Client: The target is the EF-Hand 1, calcium-binding site domain-containing protein from Rozella allomycis.

Target sequence: MAELIPPFLTPKNQLSPLFEKIFTSIFKKYDLDQDGCLNKSELDAFALATNGEQFEEESLKKILELVEKNEQGFLTLKGFLQMYACQALADKDETWNDLKTHGFSYDYILEKMKRKEPIVPKHQIGRKNKSKKNHK

Starting minibinder: SELEELYNFTEEEFEALVREVVKEYGPDASASEILIALARKYGVSEEDMKEFFMSVLDNPDLMRILKRVAQ

Consultant: All the structures and binding outcomes we discuss are computed predictions, and none has been measured.

Client: The first variant is I36E+L57F. Binder I36, on helix 3, rests against target N13, A85, C86 and L89, and L57, on helix 4, meets target K62 and L66. What happens?

Consultant: It is expected to be a much weaker binder than the starting design, which remains our reference, the best design so far. No reliable bound arrangement emerges. Burying a charged glutamate in a largely nonpolar patch is probably costly, but the bulkier phenylalanine could also contribute.

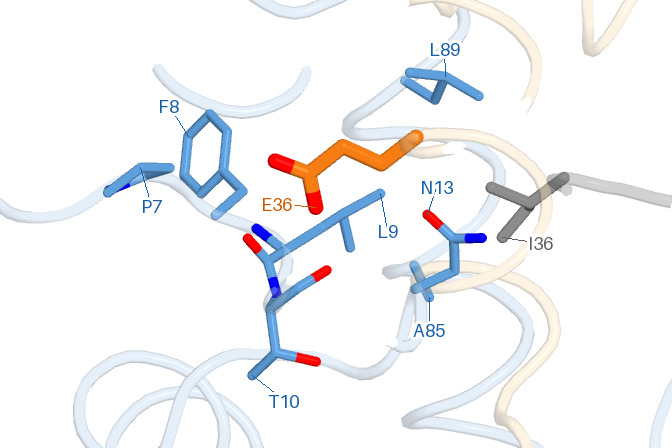
I36E overlaid on the reference pose, with the old side chain gray, the new one orange, and target residues including N13, A85 and L89 blue. Dashes in these pictures mark polar contacts in a single prediction; the text goes by what most predictions agree on, which may be fewer bonds.

Client: What about A31F? This alanine on binder helix 3 only grazes target L66.

Consultant: Expect a far weaker binder, with no dependable placement on the target. There may be too little room for a ring where a methyl group sits.

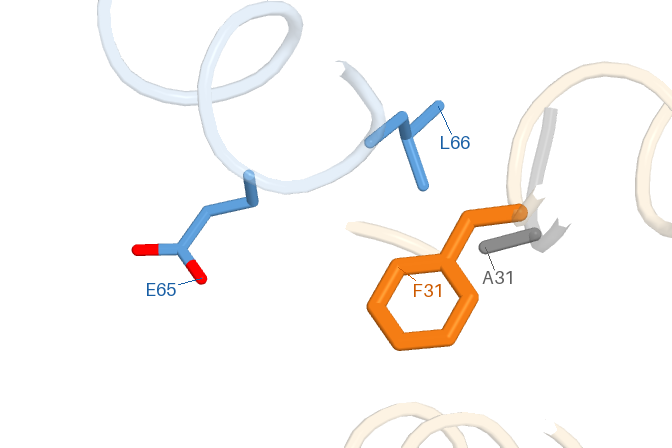
A31F beside target E65 and L66.

Client: And L57D, replacing the leucine that lies against target K62 and L66?

Consultant: That is predicted to be a much weaker binder too, and its contacts are uncertain. Although aspartate could in principle pair with the lysine, the site seems to prefer a nonpolar group against the leucine and the lysine's hydrocarbon stem.

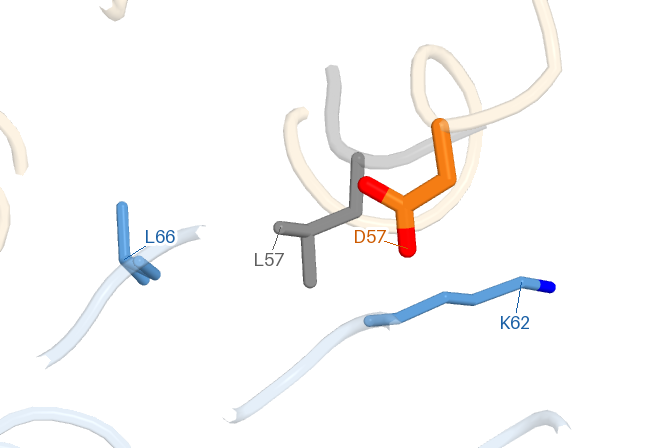
L57D overlaid on the reference pose, near target K62 and L66.

Client: Next is A37L+K50E. Binder A37 brushes target N13, while K50 lies against target D91 and forms a salt bridge with it.

Consultant: This variant is expected to be a weaker binder. The new leucine still just brushes target N13, and the glutamate loses the bridge, only skimming target A90. Binder Y25 also loses its packing with target K12. Reversing the charge beside an aspartate is the likelier cause, though the edits are not separated.

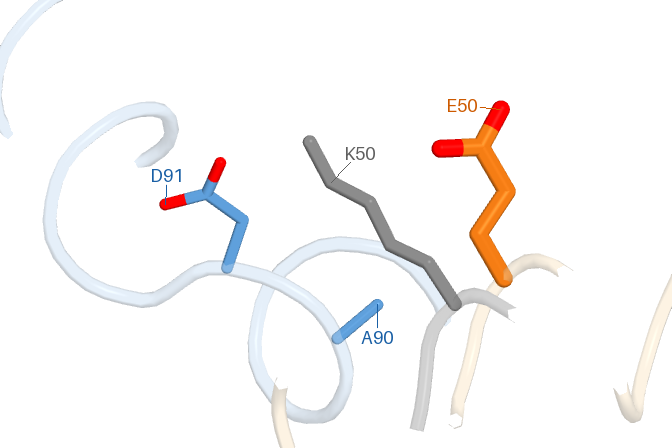
K50E with target A90 and D91.

Client: How does Y25F+L66N fare? Binder Y25, on helix 2, leans on target K12. The binder's own L66, on helix 5, has marginal contact with the target's L66.

Consultant: The prediction is a far weaker binder that finds no convincing position. One edit removes a hydroxyl, and the other puts a polar residue where leucine may help hold the binder's helices together. Either could be responsible.

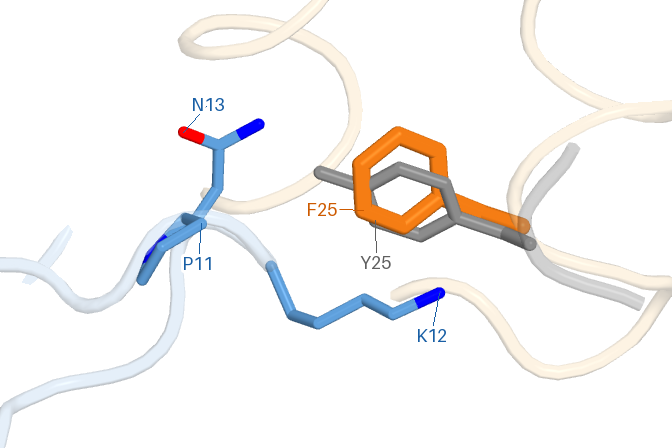
Y25F overlaid on the reference pose, near target P11, K12 and N13.

Client: F53I+D58A changes helix 4, where binder F53 sits against target C86 and D58 forms a salt bridge with target K62.

Consultant: Together they are expected to give a much weaker binder. The complex is too uncertain to read contacts from. An aromatic ring and a charge pair disappear at once, and this variant cannot apportion the cost.

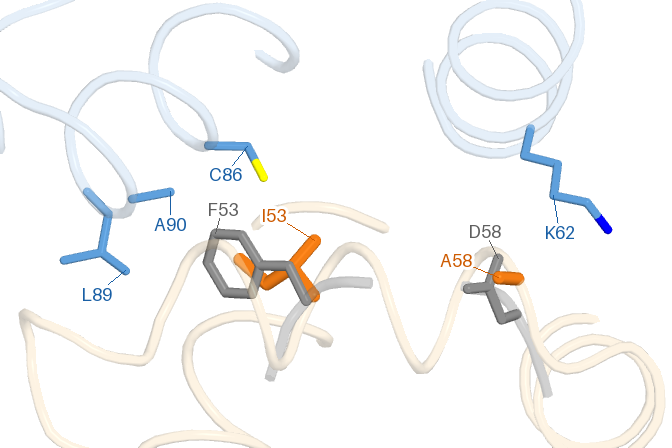
F53I+D58A with target K62, C86, L89 and A90.

Client: What does E33A do? That glutamate on binder helix 3 touches target Q14 and hydrogen bonds to it.

Consultant: It is expected to be about as strong a binder as the reference, which stays unchanged. The alanine gives up target Q14 and only grazes N13, while binder E46 comes near the like charge of target D91. The hydrogen bond seems dispensable, perhaps because water can replace it.

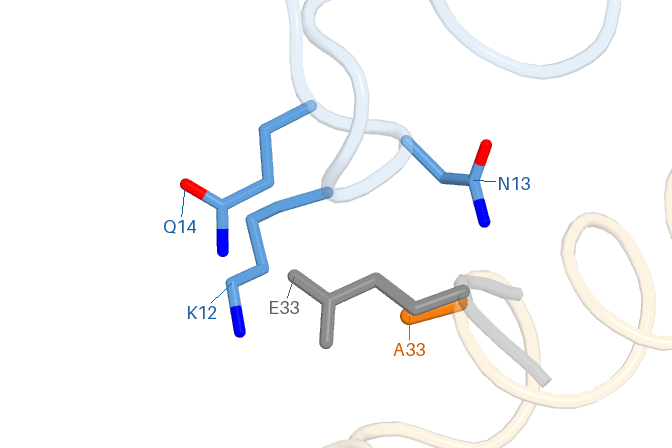
E33A with target K12, N13 and Q14.

Client: Consider S30D+K67E. Binder S30, in a loop, lightly contacts target Q82. K67, on helix 5, rests on target E65 and makes a salt bridge there.

Consultant: A far weaker binder is expected, without a trustworthy bound structure. K67E would turn attraction to target E65 into repulsion, a plausible cause, although the added charge in the loop may matter as well.

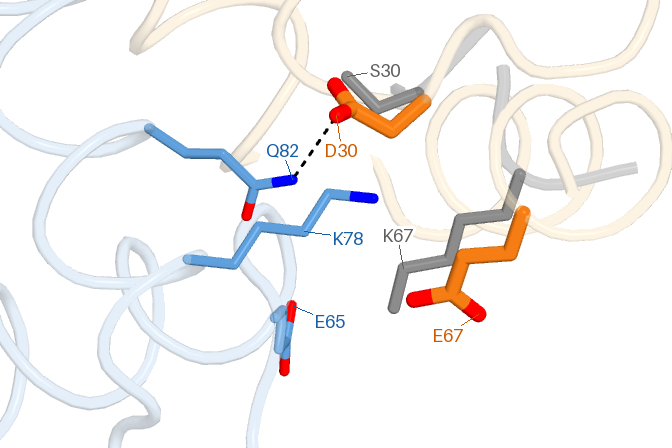
S30D+K67E with target E65, K78 and Q82.

Client: And I36R, at the isoleucine nestled among target N13, A85, C86 and L89?

Consultant: This is predicted to be a much weaker binder, with no settled placement. Arginine's long stem ends in a charge that is expensive to bury. Alongside the variant containing I36E, it suggests this patch accepts neither sign of charge.

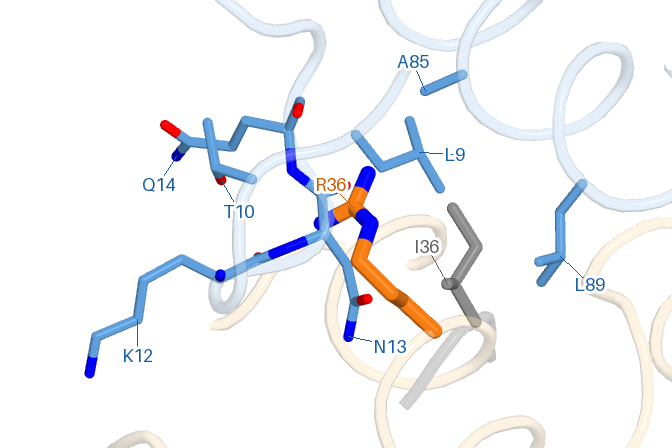
I36R overlaid on the reference pose, with target residues including N13, A85 and L89.

Client: What about E24R+K67P? Binder E24, on helix 2, has no consistent target contact, and K67 pairs with target E65.

Consultant: The expectation is a far weaker binder whose contacts cannot be assigned. Proline removes the salt bridge and may distort helix 5, since it lacks the backbone NH a helix uses for hydrogen bonding. The charge reversal at position 24 could also be costly.

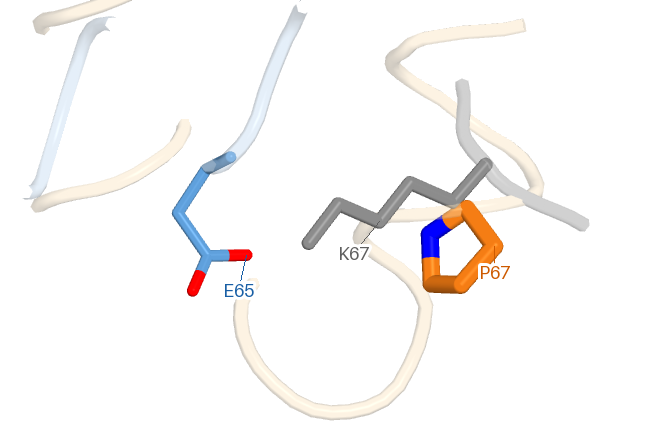
K67P overlaid on the reference pose, beside target E65.

Client: Y25W enlarges the binder ring that lies on target K12. How does that go?

Consultant: It is expected to be a weaker binder. Tryptophan keeps that contact, but packing shifts elsewhere: binder A31 and M63 replace S32 and L35 against target L66, and binder E33 stops packing against target Q14. The larger ring may nudge helix 3 into a poorer fit.

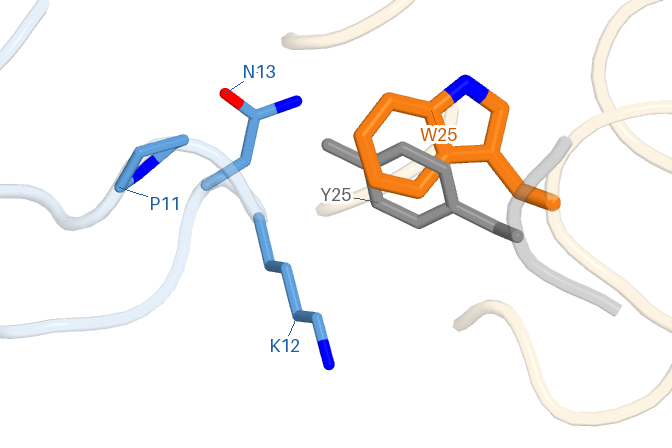
Y25W with target P11, K12 and N13.

Client: And Y25W+S32E? Besides changing the ring on target K12, it replaces a helix 3 serine that sits against target L66.

Consultant: Relative to the reference, it is predicted to be a much weaker binder, lacking a reliable bound position. Y25W alone costs less, so S32E appears to add harm, probably by crowding a longer, charged side chain against a leucine.

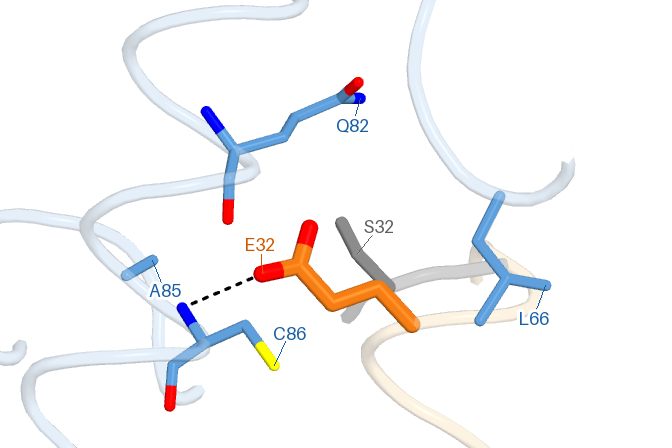
S32E with target L66, Q82, A85 and C86.

Client: Next is D28E+I36M. Binder D28 is a loop residue with no consistent target contact, and I36 meets target N13, A85, C86 and L89.

Consultant: This variant is expected to be a stronger binder, and it becomes the reference, carrying both edits forward. Binder E28 still has no regular partner, while M36 touches the same residues as the isoleucine. Flexible, unbranched methionine may fit the patch better while staying nonpolar. The contacts alone do not explain the gain, however, and neither edit is isolated.

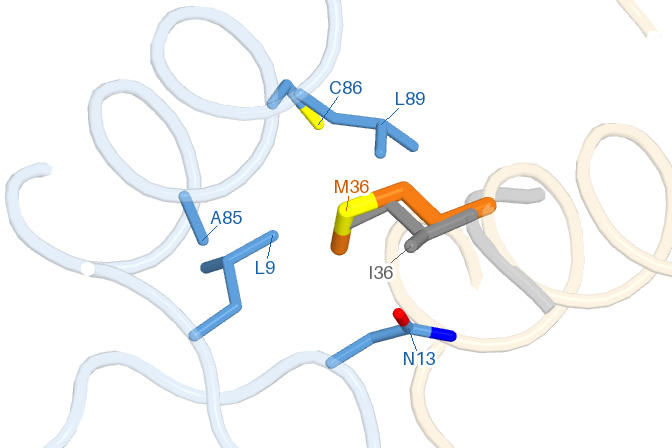
I36M with target L9, N13, A85, C86 and L89.

Client: On that reference, what does E24K do? This binder glutamate has no lasting contact with the target.

Consultant: A much weaker binder is predicted, with no dependable complex. Direct contacts do not account for it, though the reversal might disturb the binder's own fold or its longer-range electrostatics. It also cautions against blaming E24R+K67P wholly on proline.

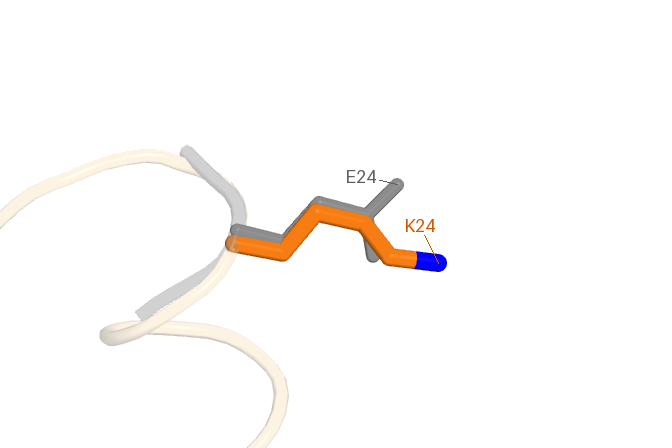
E24K overlaid on the reference pose, with no target residue near enough to draw.

Client: How about A31V+E46D? Binder A31 grazes target L66. In the reference, E46 on helix 4 lies against target A90 and D91, near the latter's negative charge, and hydrogen bonds to the backbone of target K92.

Consultant: It is expected to be a weaker binder. The valine now packs against target L66, and binder S32 gains a backbone-to-backbone hydrogen bond with that leucine, but the aspartate only skims target A90. Binder R40 loses its packing with target N13, and binder K67 is no longer close to target K69. Aspartate may be too short to reach glutamate's partners, although a shift caused by valine is also possible.

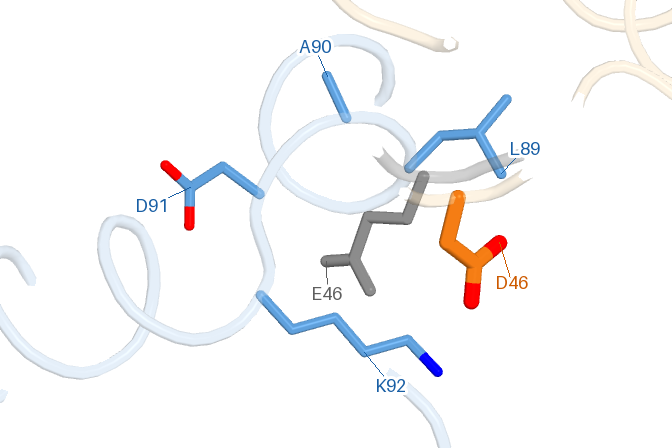
E46D with target L89, A90, D91 and K92.

Client: And E46D+F53Q? It changes both the glutamate that reaches target A90, D91 and K92 and the ring on target C86.

Consultant: That pair is expected to make a far weaker binder, with no clear placement. The drop exceeds that of A31V+E46D, hinting that polar glutamine replaces the ring poorly, though the comparison does not isolate F53Q.

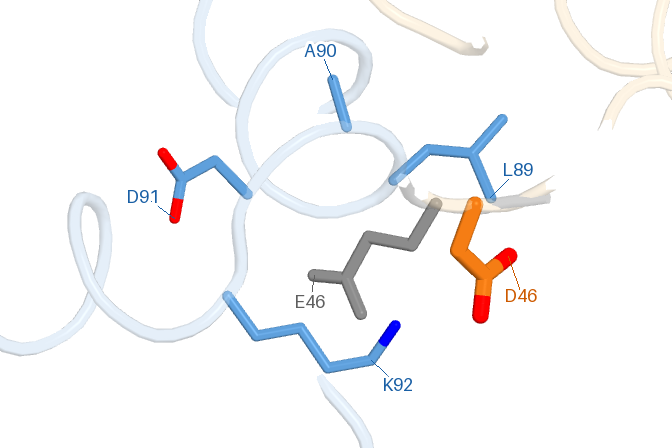
E46D overlaid on the reference pose, near target L89, A90, D91 and K92.

Client: What about F53Y, at that same ring against target C86?

Consultant: It is expected to be a stronger binder, so F53Y joins D28E+I36M in the reference. Tyrosine preserves the packing and adds a hydrogen bond to the backbone of target C86, while binder K50 gains contact with target A90. The likely benefit is a hydroxyl that finds a partner without sacrificing the ring's fit.

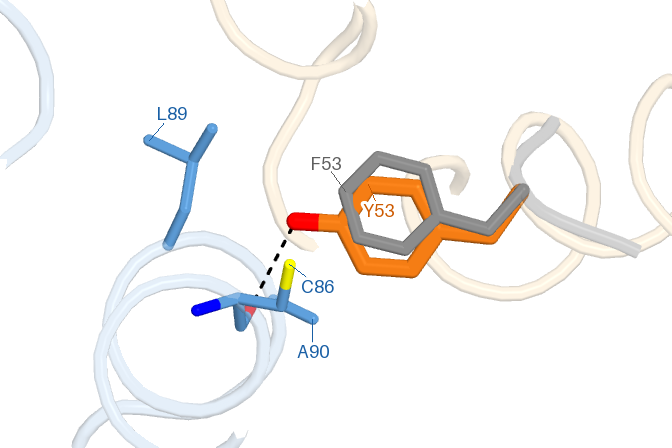
F53Y with target C86, L89 and A90.

Client: Consider V44D+L57V. Binder V44, in a loop, has no regular target partner, and L57 now rests on target K62.

Consultant: A weaker binder is expected. The aspartate makes no steady contact, and the valine still meets target K62. Binder E46 trades its packing with target D91 and its hydrogen bond to target K92 for a salt bridge with that lysine, and binder M49 loses target A90. Binder Y25 gains a hydrogen bond to the backbone of target P11, and binder M63 gains target L66. New contacts thus need not mean improvement. Valine is shorter and less suited to a helix than leucine, but the loop edit could equally drive the rearrangement.

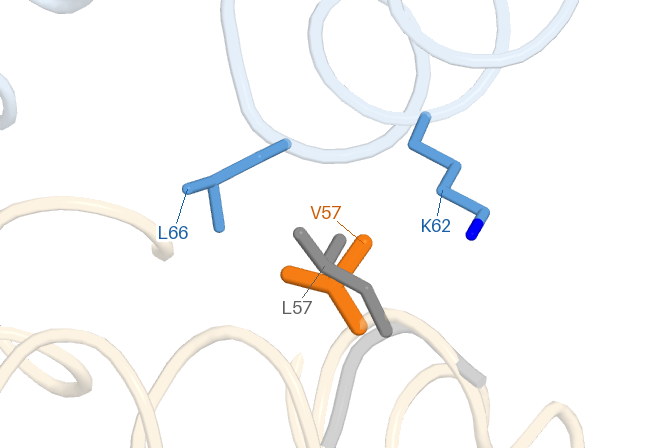
L57V with target K62 and L66.

Client: What does D58A do alone, at the binder aspartate that bridges to target K62?

Consultant: It is predicted to be a much weaker binder. Alanine has no lasting target contact. Binder E24 gains a backbone hydrogen bond with target K12 and binder R40 meets target L89, but these do not compensate. The salt bridge appears important, so its loss may also explain much of the F53I+D58A result.

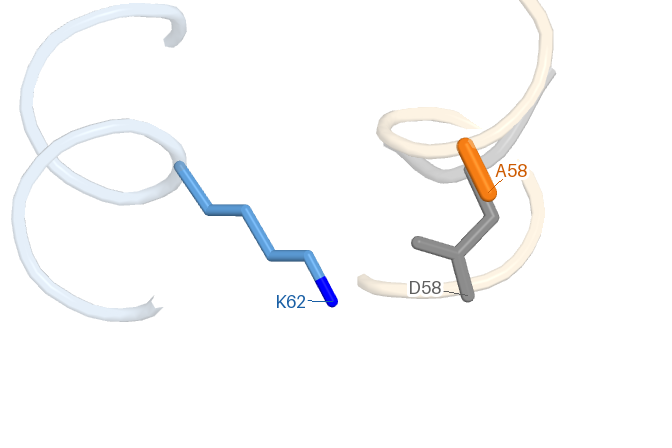
D58A beside target K62.

Client: Which design comes out best overall?

Consultant: The one carrying D28E+I36M+F53Y. It is expected to be a much stronger binder than the starting design, and its interface is modelled with confidence.

Final sequence: SELEELYNFTEEEFEALVREVVKEYGPEASASEILMALARKYGVSEEDMKEFYMSVLDNPDLMRILKRVAQ

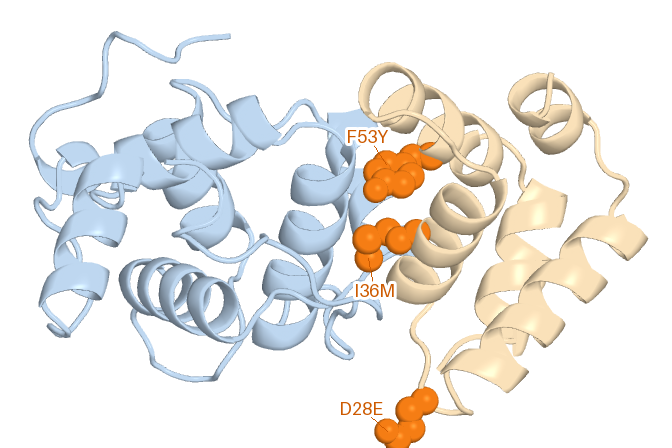
The whole final complex, with the target pale blue, the binder pale orange and the side chains that differ from the start as orange spheres.

Client: So what does this target want from a binder?

Consultant: The predictions favor a largely nonpolar center, supplied by binder helices 3 and 4, over target A85, C86, L89 and A90. That means an uncharged, hydrophobic side chain at binder position 36, methionine in the best design, with M49 nearby. At position 53 they favor an aromatic ring, especially tyrosine with its hydrogen bond to the target backbone. Near target L66, they favor small residues at binder positions 31 and 32, alongside L35. Binder L57 and Y25 lie against target K62 and K12, respectively.

Around that center, they favor complementary charges, most clearly binder D58 with target K62. The support for binder K50 with target D91 and E94, binder K67 with target E65, and glutamate's reach at binder position 46 comes from paired edits and is less certain. Binder position 33 tolerates alanine.

They argue against charge at binder positions 32, 36 and 57, a large ring at 31, tryptophan at 25, and removing or reversing the salt bridges. They also disfavor a positive residue at position 24, even though the glutamate there makes no steady contact with the target.